A tryptophan, the second of an adjacent pair on a helix, marks the binding site on Protein D2-like from Diaphorina citri. The binder is an antibody Fv, numbered sequentially along each chain. All structures and outcomes here come from computation, with nothing measured.

Target: MPDMYYTSMMIAPDIPTFENSSMRYYLHSLTINILGKDKDKTGEDLVEYMGPAPHAGTGDHRYIWLVFKQPAFLKDVKEPRIKKDSTKGRAQYKWWLFMRHHNLSKPEAATFFYSVHDDHAKAHHEKILKLENDAIFS

Starting design: VH: QVQLKQSGPGLVQPSQSLSITCTVSGFSLSSNEVHWVRQSPGKGLEWLGVIGSGGGTEYNTPFTSRLSINKDNSKSQVFFKMNSLQSNDTAIYYCARTDILDLPAIDYWGQGTLVTVSA VL: DILLTQSPVILSVSPGERVSFSCRASQSDDLIEHWYQQRTNGSPRLLIKYEWPQNDGIPSRFSGSGSGTDFTLSINSVESEDIADYYCQQSIFNPLTFGAGTKLELK

That tryptophan is target W96, and at the start light-chain I32, Y50 and I92 surround it. Each mutant is made from the working design, the best so far, and its swaps are kept only if it improves on that design.

Following a swap of light-chain I to Y at position 32, the binder is predicted to bind more weakly. Either side chain rests against target W96, but nearby light-chain D30 loses its backbone hydrogen bond to that residue. In this setting, the larger ring may displace its own loop.

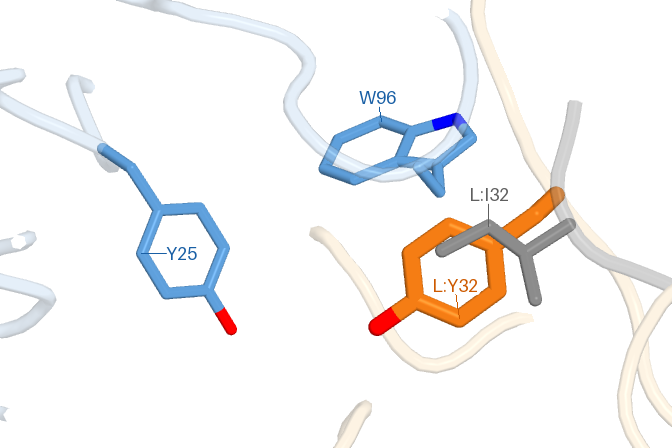
Light-chain I to Y at position 32, with the old side chain gray, the new one orange, and target Y25 and W96 blue. Here and below, any dashes link polar atoms that lie close in one sampled model; some don't hold up in repeat predictions, and the text doesn't count them.

With heavy-chain G to R at position 54 in place, predicted binding rises. The CDR-H2 glycine has no stable contact, whereas arginine lies against target Y114 and forms a salt bridge with D60. Added reach and complementary charge probably both help, and the swap is kept.

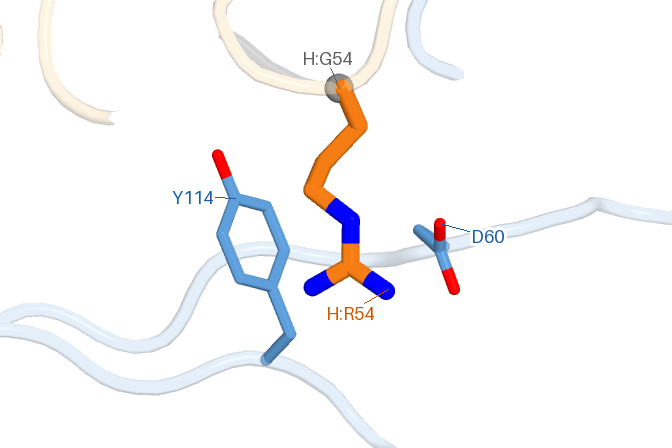
Heavy-chain G to R at position 54 near target D60 and Y114, with the old binder laid onto the new pose.

Heavy-chain G to F at position 56, together with light-chain Y to N at position 50, gives much weaker computed binding. Beforehand, the glycine grazes target F18 and E19, while the tyrosine lies against W96 and R100 and hydrogen-bonds to the latter. The mutant cannot be placed reliably on the target, and neither swap can be blamed alone.

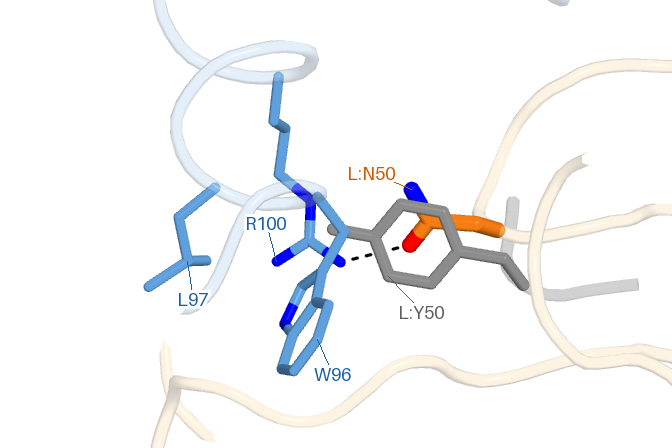
Light-chain Y to N at position 50, with target W96, L97 and R100.

Swapping light-chain S to K at position 91 compromises predicted affinity. The CDR-L3 serine only brushes target R24, and lysine finds no lasting partner. Repulsion between positive charges is possible, but the contacts do not establish a cause.

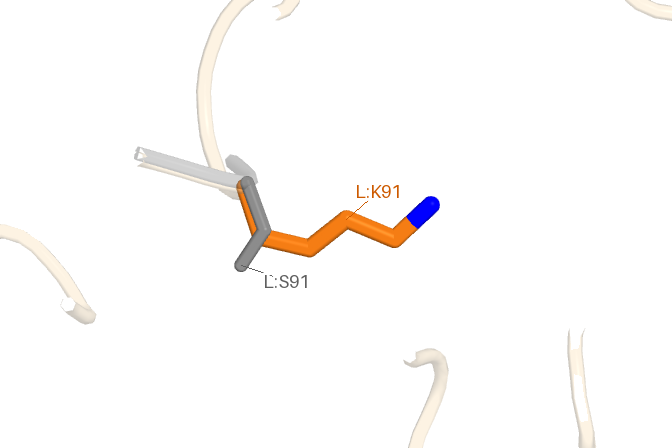
Light-chain S to K at position 91, with no target residue close enough to draw.

Following heavy-chain G to R at position 56 and E to A at position 58, the binder is expected to bind more strongly. The arginine meets target F18 and G59, forms a salt bridge with E19, and hydrogen-bonds to the backbone of T58 and D60. Alanine keeps the old glutamate's contact with target E19 without setting one acid beside another. Either change could help, and both enter the working design.

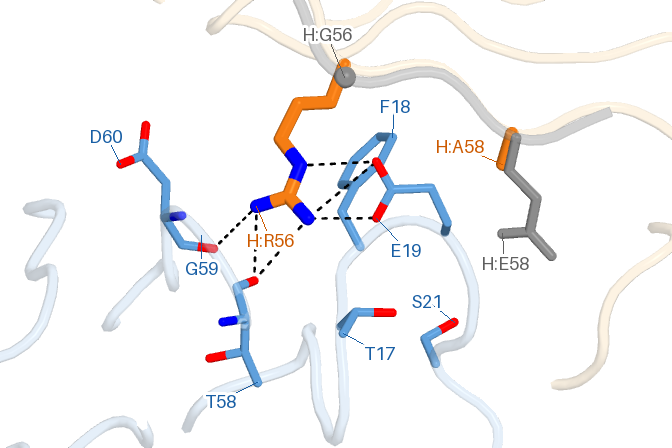
Heavy-chain G to R at position 56 and E to A at position 58, with target F18, E19, T58, G59 and D60.

With heavy-chain R to Y at position 56 and I to A at position 100, modelled binding stays about level. Tyrosine gives up the salt bridge but still reaches target F18 and the D60 backbone. Alanine loses the isoleucine's packing against target R62 and F112. The contacts leave unclear why these losses cost so little.

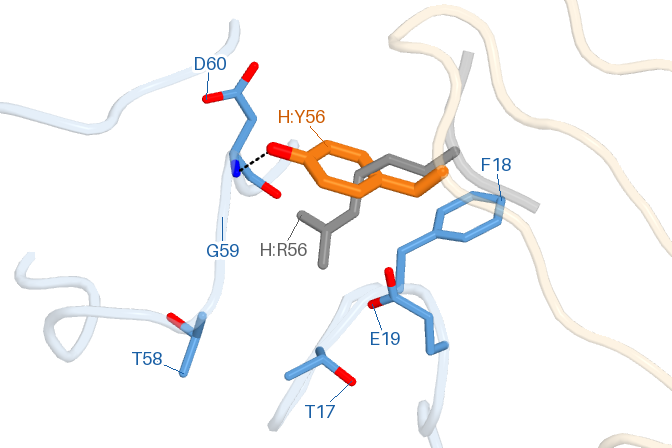
Heavy-chain R to Y at position 56, with target F18, E19, G59 and D60.

For light-chain W to F at position 52, computed binding is essentially unaltered. The smaller CDR-L2 ring keeps target M99 and trades W95 and K106 for S105, suggesting that either aromatic residue can serve here.

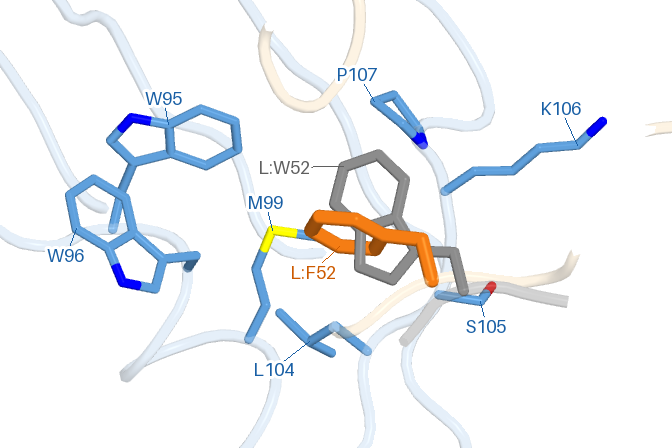
Light-chain W to F at position 52, with target W95, M99, S105 and K106.

Swapping heavy-chain E to L at position 33 and P to D at position 104 spares predicted affinity. Leucine replaces a salt bridge to target R62 with packing against F18 and R62. Aspartate hydrogen-bonds to target Y25, which proline hardly reaches. A loss and a gain may cancel, and neither swap is kept.

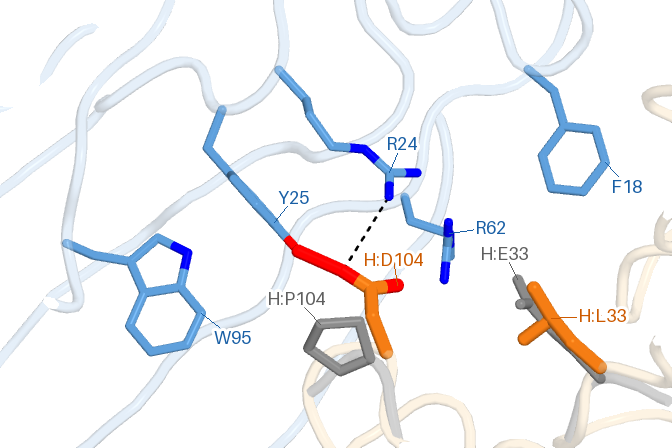
Heavy-chain E to L at position 33 and P to D at position 104, with target F18, R24, Y25, R62 and W95.

Following heavy-chain S to V at position 53, the binder is predicted to bind about as strongly as before. Serine's hydrogen bond to target Y114 gives way to nonpolar contact with the same residue, apparently an even trade.

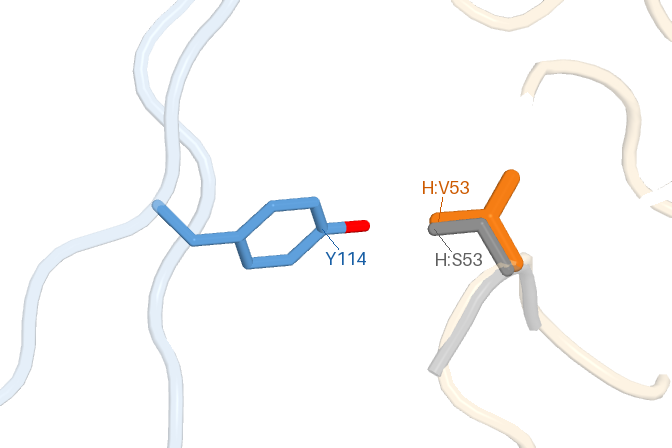
Heavy-chain S to V at position 53, beside target Y114.

With heavy-chain S to D at position 53 in place, modelled binding rises. Aspartate retains the hydrogen bond to target Y114, sits against it and F112, and adds a salt bridge to R62. Neither serine nor valine offers this charge pairing, which probably explains the gain, even though heavy-chain R56 loses its bonds to target E19 and T58. The swap is carried forward.

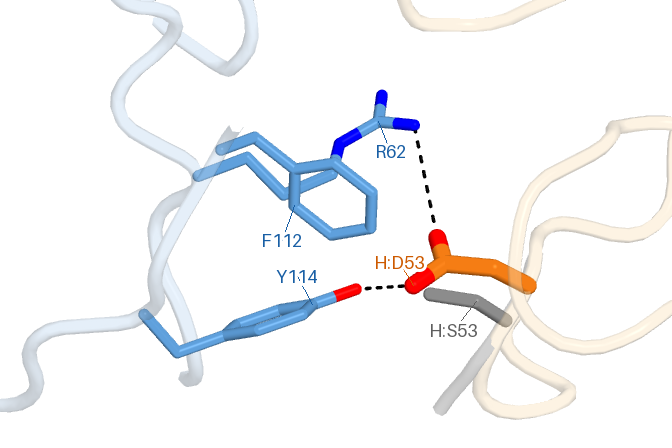
Heavy-chain S to D at position 53, with target R62, F112 and Y114.

Computed binding for light-chain D to I at position 29 is much the same. Both residues make a backbone hydrogen bond to target K94, an interaction that need not depend on the side chain.

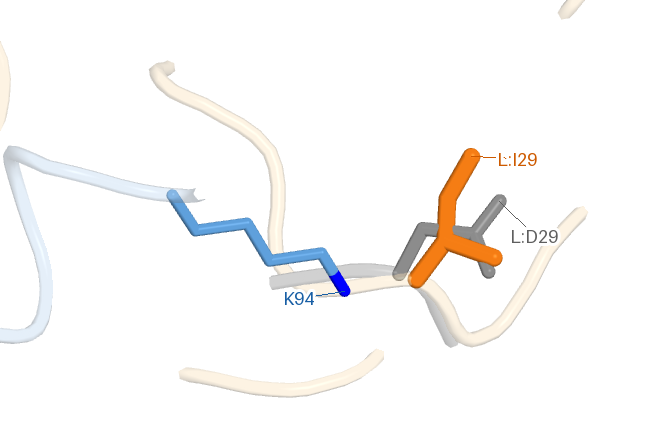
Light-chain D to I at position 29, beside target K94.

Swapping heavy-chain S to T at position 30 and light-chain I to D at position 92 leaves expected affinity about unchanged. Threonine, like serine, only skims target F112. Aspartate stays against target W96 but loses the isoleucine's packing with R24, which gains a backbone hydrogen bond with light-chain S91, perhaps in compensation.

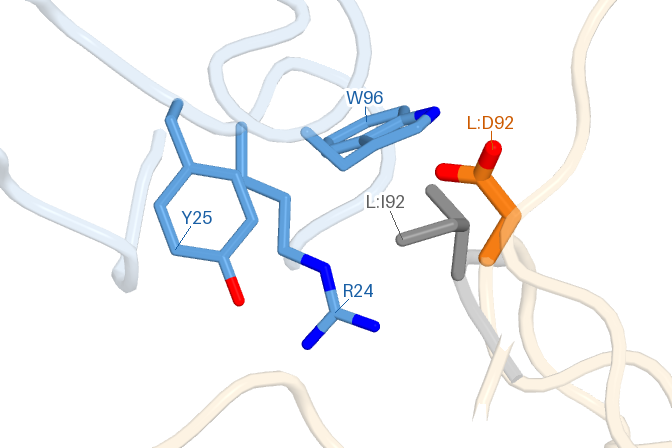
Light-chain I to D at position 92, with target R24, Y25 and W96.

Following heavy-chain I to F at position 100 and light-chain D to Y at position 29, the mutant is predicted to bind about as well as the working design. Phenylalanine keeps target F112 and adds R62, while tyrosine preserves the backbone bond to K94. The extra bulk brings no evident benefit.

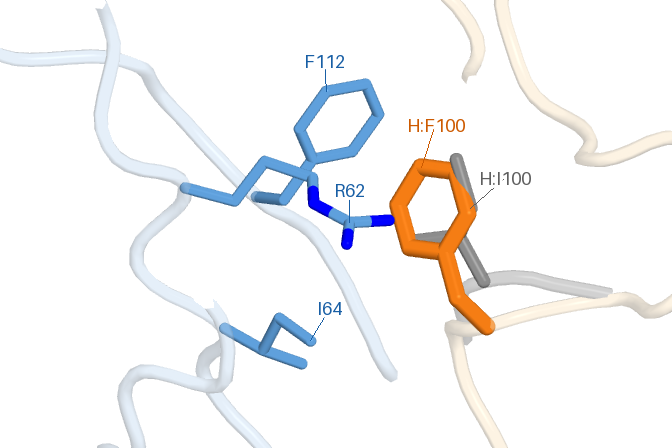
Heavy-chain I to F at position 100, with target R62, I64 and F112.

With heavy-chain R to Y at position 54 and light-chain Y to V at position 50, predicted binding falls. The new tyrosine still touches target D60 and Y114 but cannot form the salt bridge. The short valine scarcely reaches target W96 and loses both packing and a hydrogen bond with R100. Either loss could account for the decline.

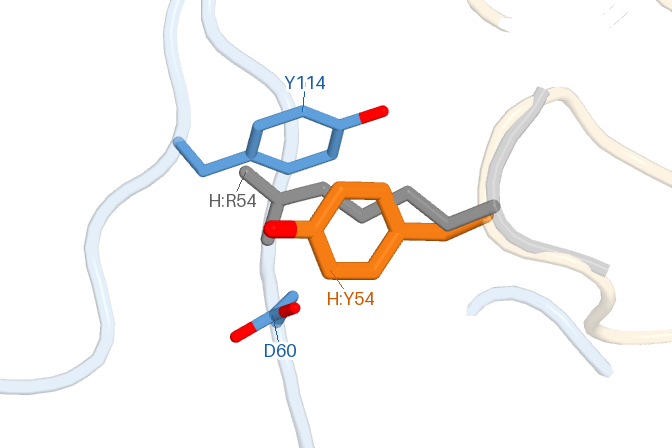
Heavy-chain R to Y at position 54, with target D60 and Y114.

For heavy-chain L to F at position 101 and light-chain I to L at position 92, computed binding hardly changes. The first position still covers target A110, T111 and F112, and the second still meets R24 and W96. One hydrophobic side chain seems to stand in for another.

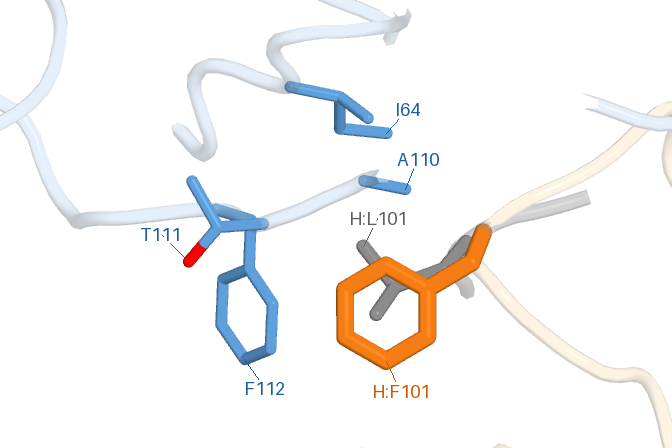
Heavy-chain L to F at position 101, with target I64, A110, T111 and F112.

Swapping heavy-chain P to D at position 104 and light-chain I to Y at position 32 boosts predicted affinity. Where proline only grazes the target, aspartate forms a salt bridge with R24 and a hydrogen bond with Y25. Tyrosine spans target W95 and W96, whereas isoleucine reaches only W96. Both swaps are kept. Each has already appeared in a mutant that brought no gain, but without the R24 bridge or the W95 contact. Their value therefore seems to depend on each other or on the surrounding residues.

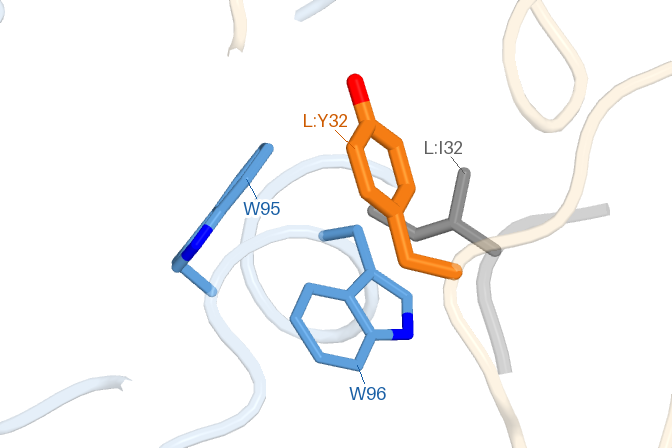
Light-chain I to Y at position 32, with target W95 and W96.

Following heavy-chain L to G at position 103, the binder is predicted to bind far more weakly. The CDR-H3 leucine nestles among target W95, M99 and P107, and glycine holds none of them. Removing the side chain probably leaves a hydrophobic gap and may also loosen the loop.

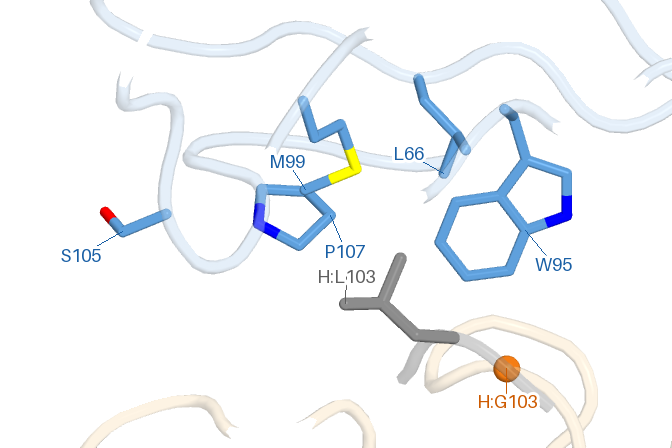
Heavy-chain L to G at position 103, with target L66, W95, M99, S105 and P107.

The best design overall thus carries heavy-chain D53, R54, R56, A58 and D104, along with light-chain Y32. Its interface is modelled with confidence, and its predicted binding is far better than that of the starting design.

Final design: VH: QVQLKQSGPGLVQPSQSLSITCTVSGFSLSSNEVHWVRQSPGKGLEWLGVIGDRGRTAYNTPFTSRLSINKDNSKSQVFFKMNSLQSNDTAIYYCARTDILDLDAIDYWGQGTLVTVSA VL: DILLTQSPVILSVSPGERVSFSCRASQSDDLYEHWYQQRTNGSPRLLIKYEWPQNDGIPSRFSGSGSGTDFTLSINSVESEDIADYYCQQSIFNPLTFGAGTKLELK

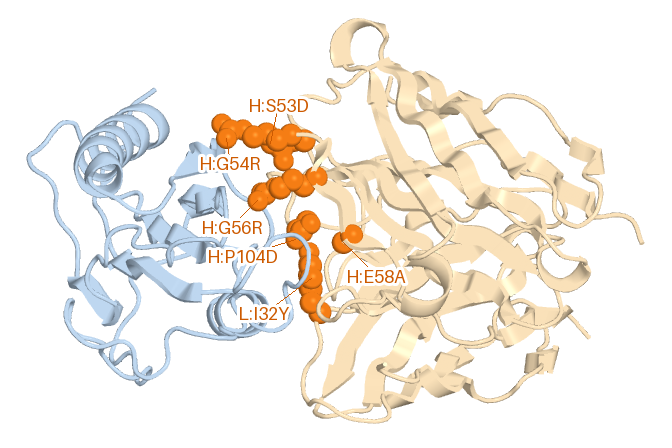
The whole final complex, with the target pale blue, the binder pale orange, and side chains that differ from the start as orange spheres.

Against this target, the predictions favor hydrophobic packing combined with matched charges. Heavy-chain L103 supplies nonpolar bulk against target W95, M99 and P107, while heavy-chain I100 and L101 cover F112 and appear more tolerant of change. Aromatic rings at light-chain positions 50 and 52 suit the target's tryptophan helix, as does light-chain Y32 in the company of heavy-chain D104.

For the polar contacts, they favor acids at heavy-chain positions 53 and 104, facing target R62 and R24, and arginine at heavy-chain position 54, facing D60. Heavy-chain position 56 accepts arginine or tyrosine, both able to reach the target backbone, with alanine nearby at 58. They argue against stripping heavy-chain L103 to glycine or placing lysine at light-chain position 91. Shrinking light-chain Y50 also looks risky, although that evidence comes only from paired swaps.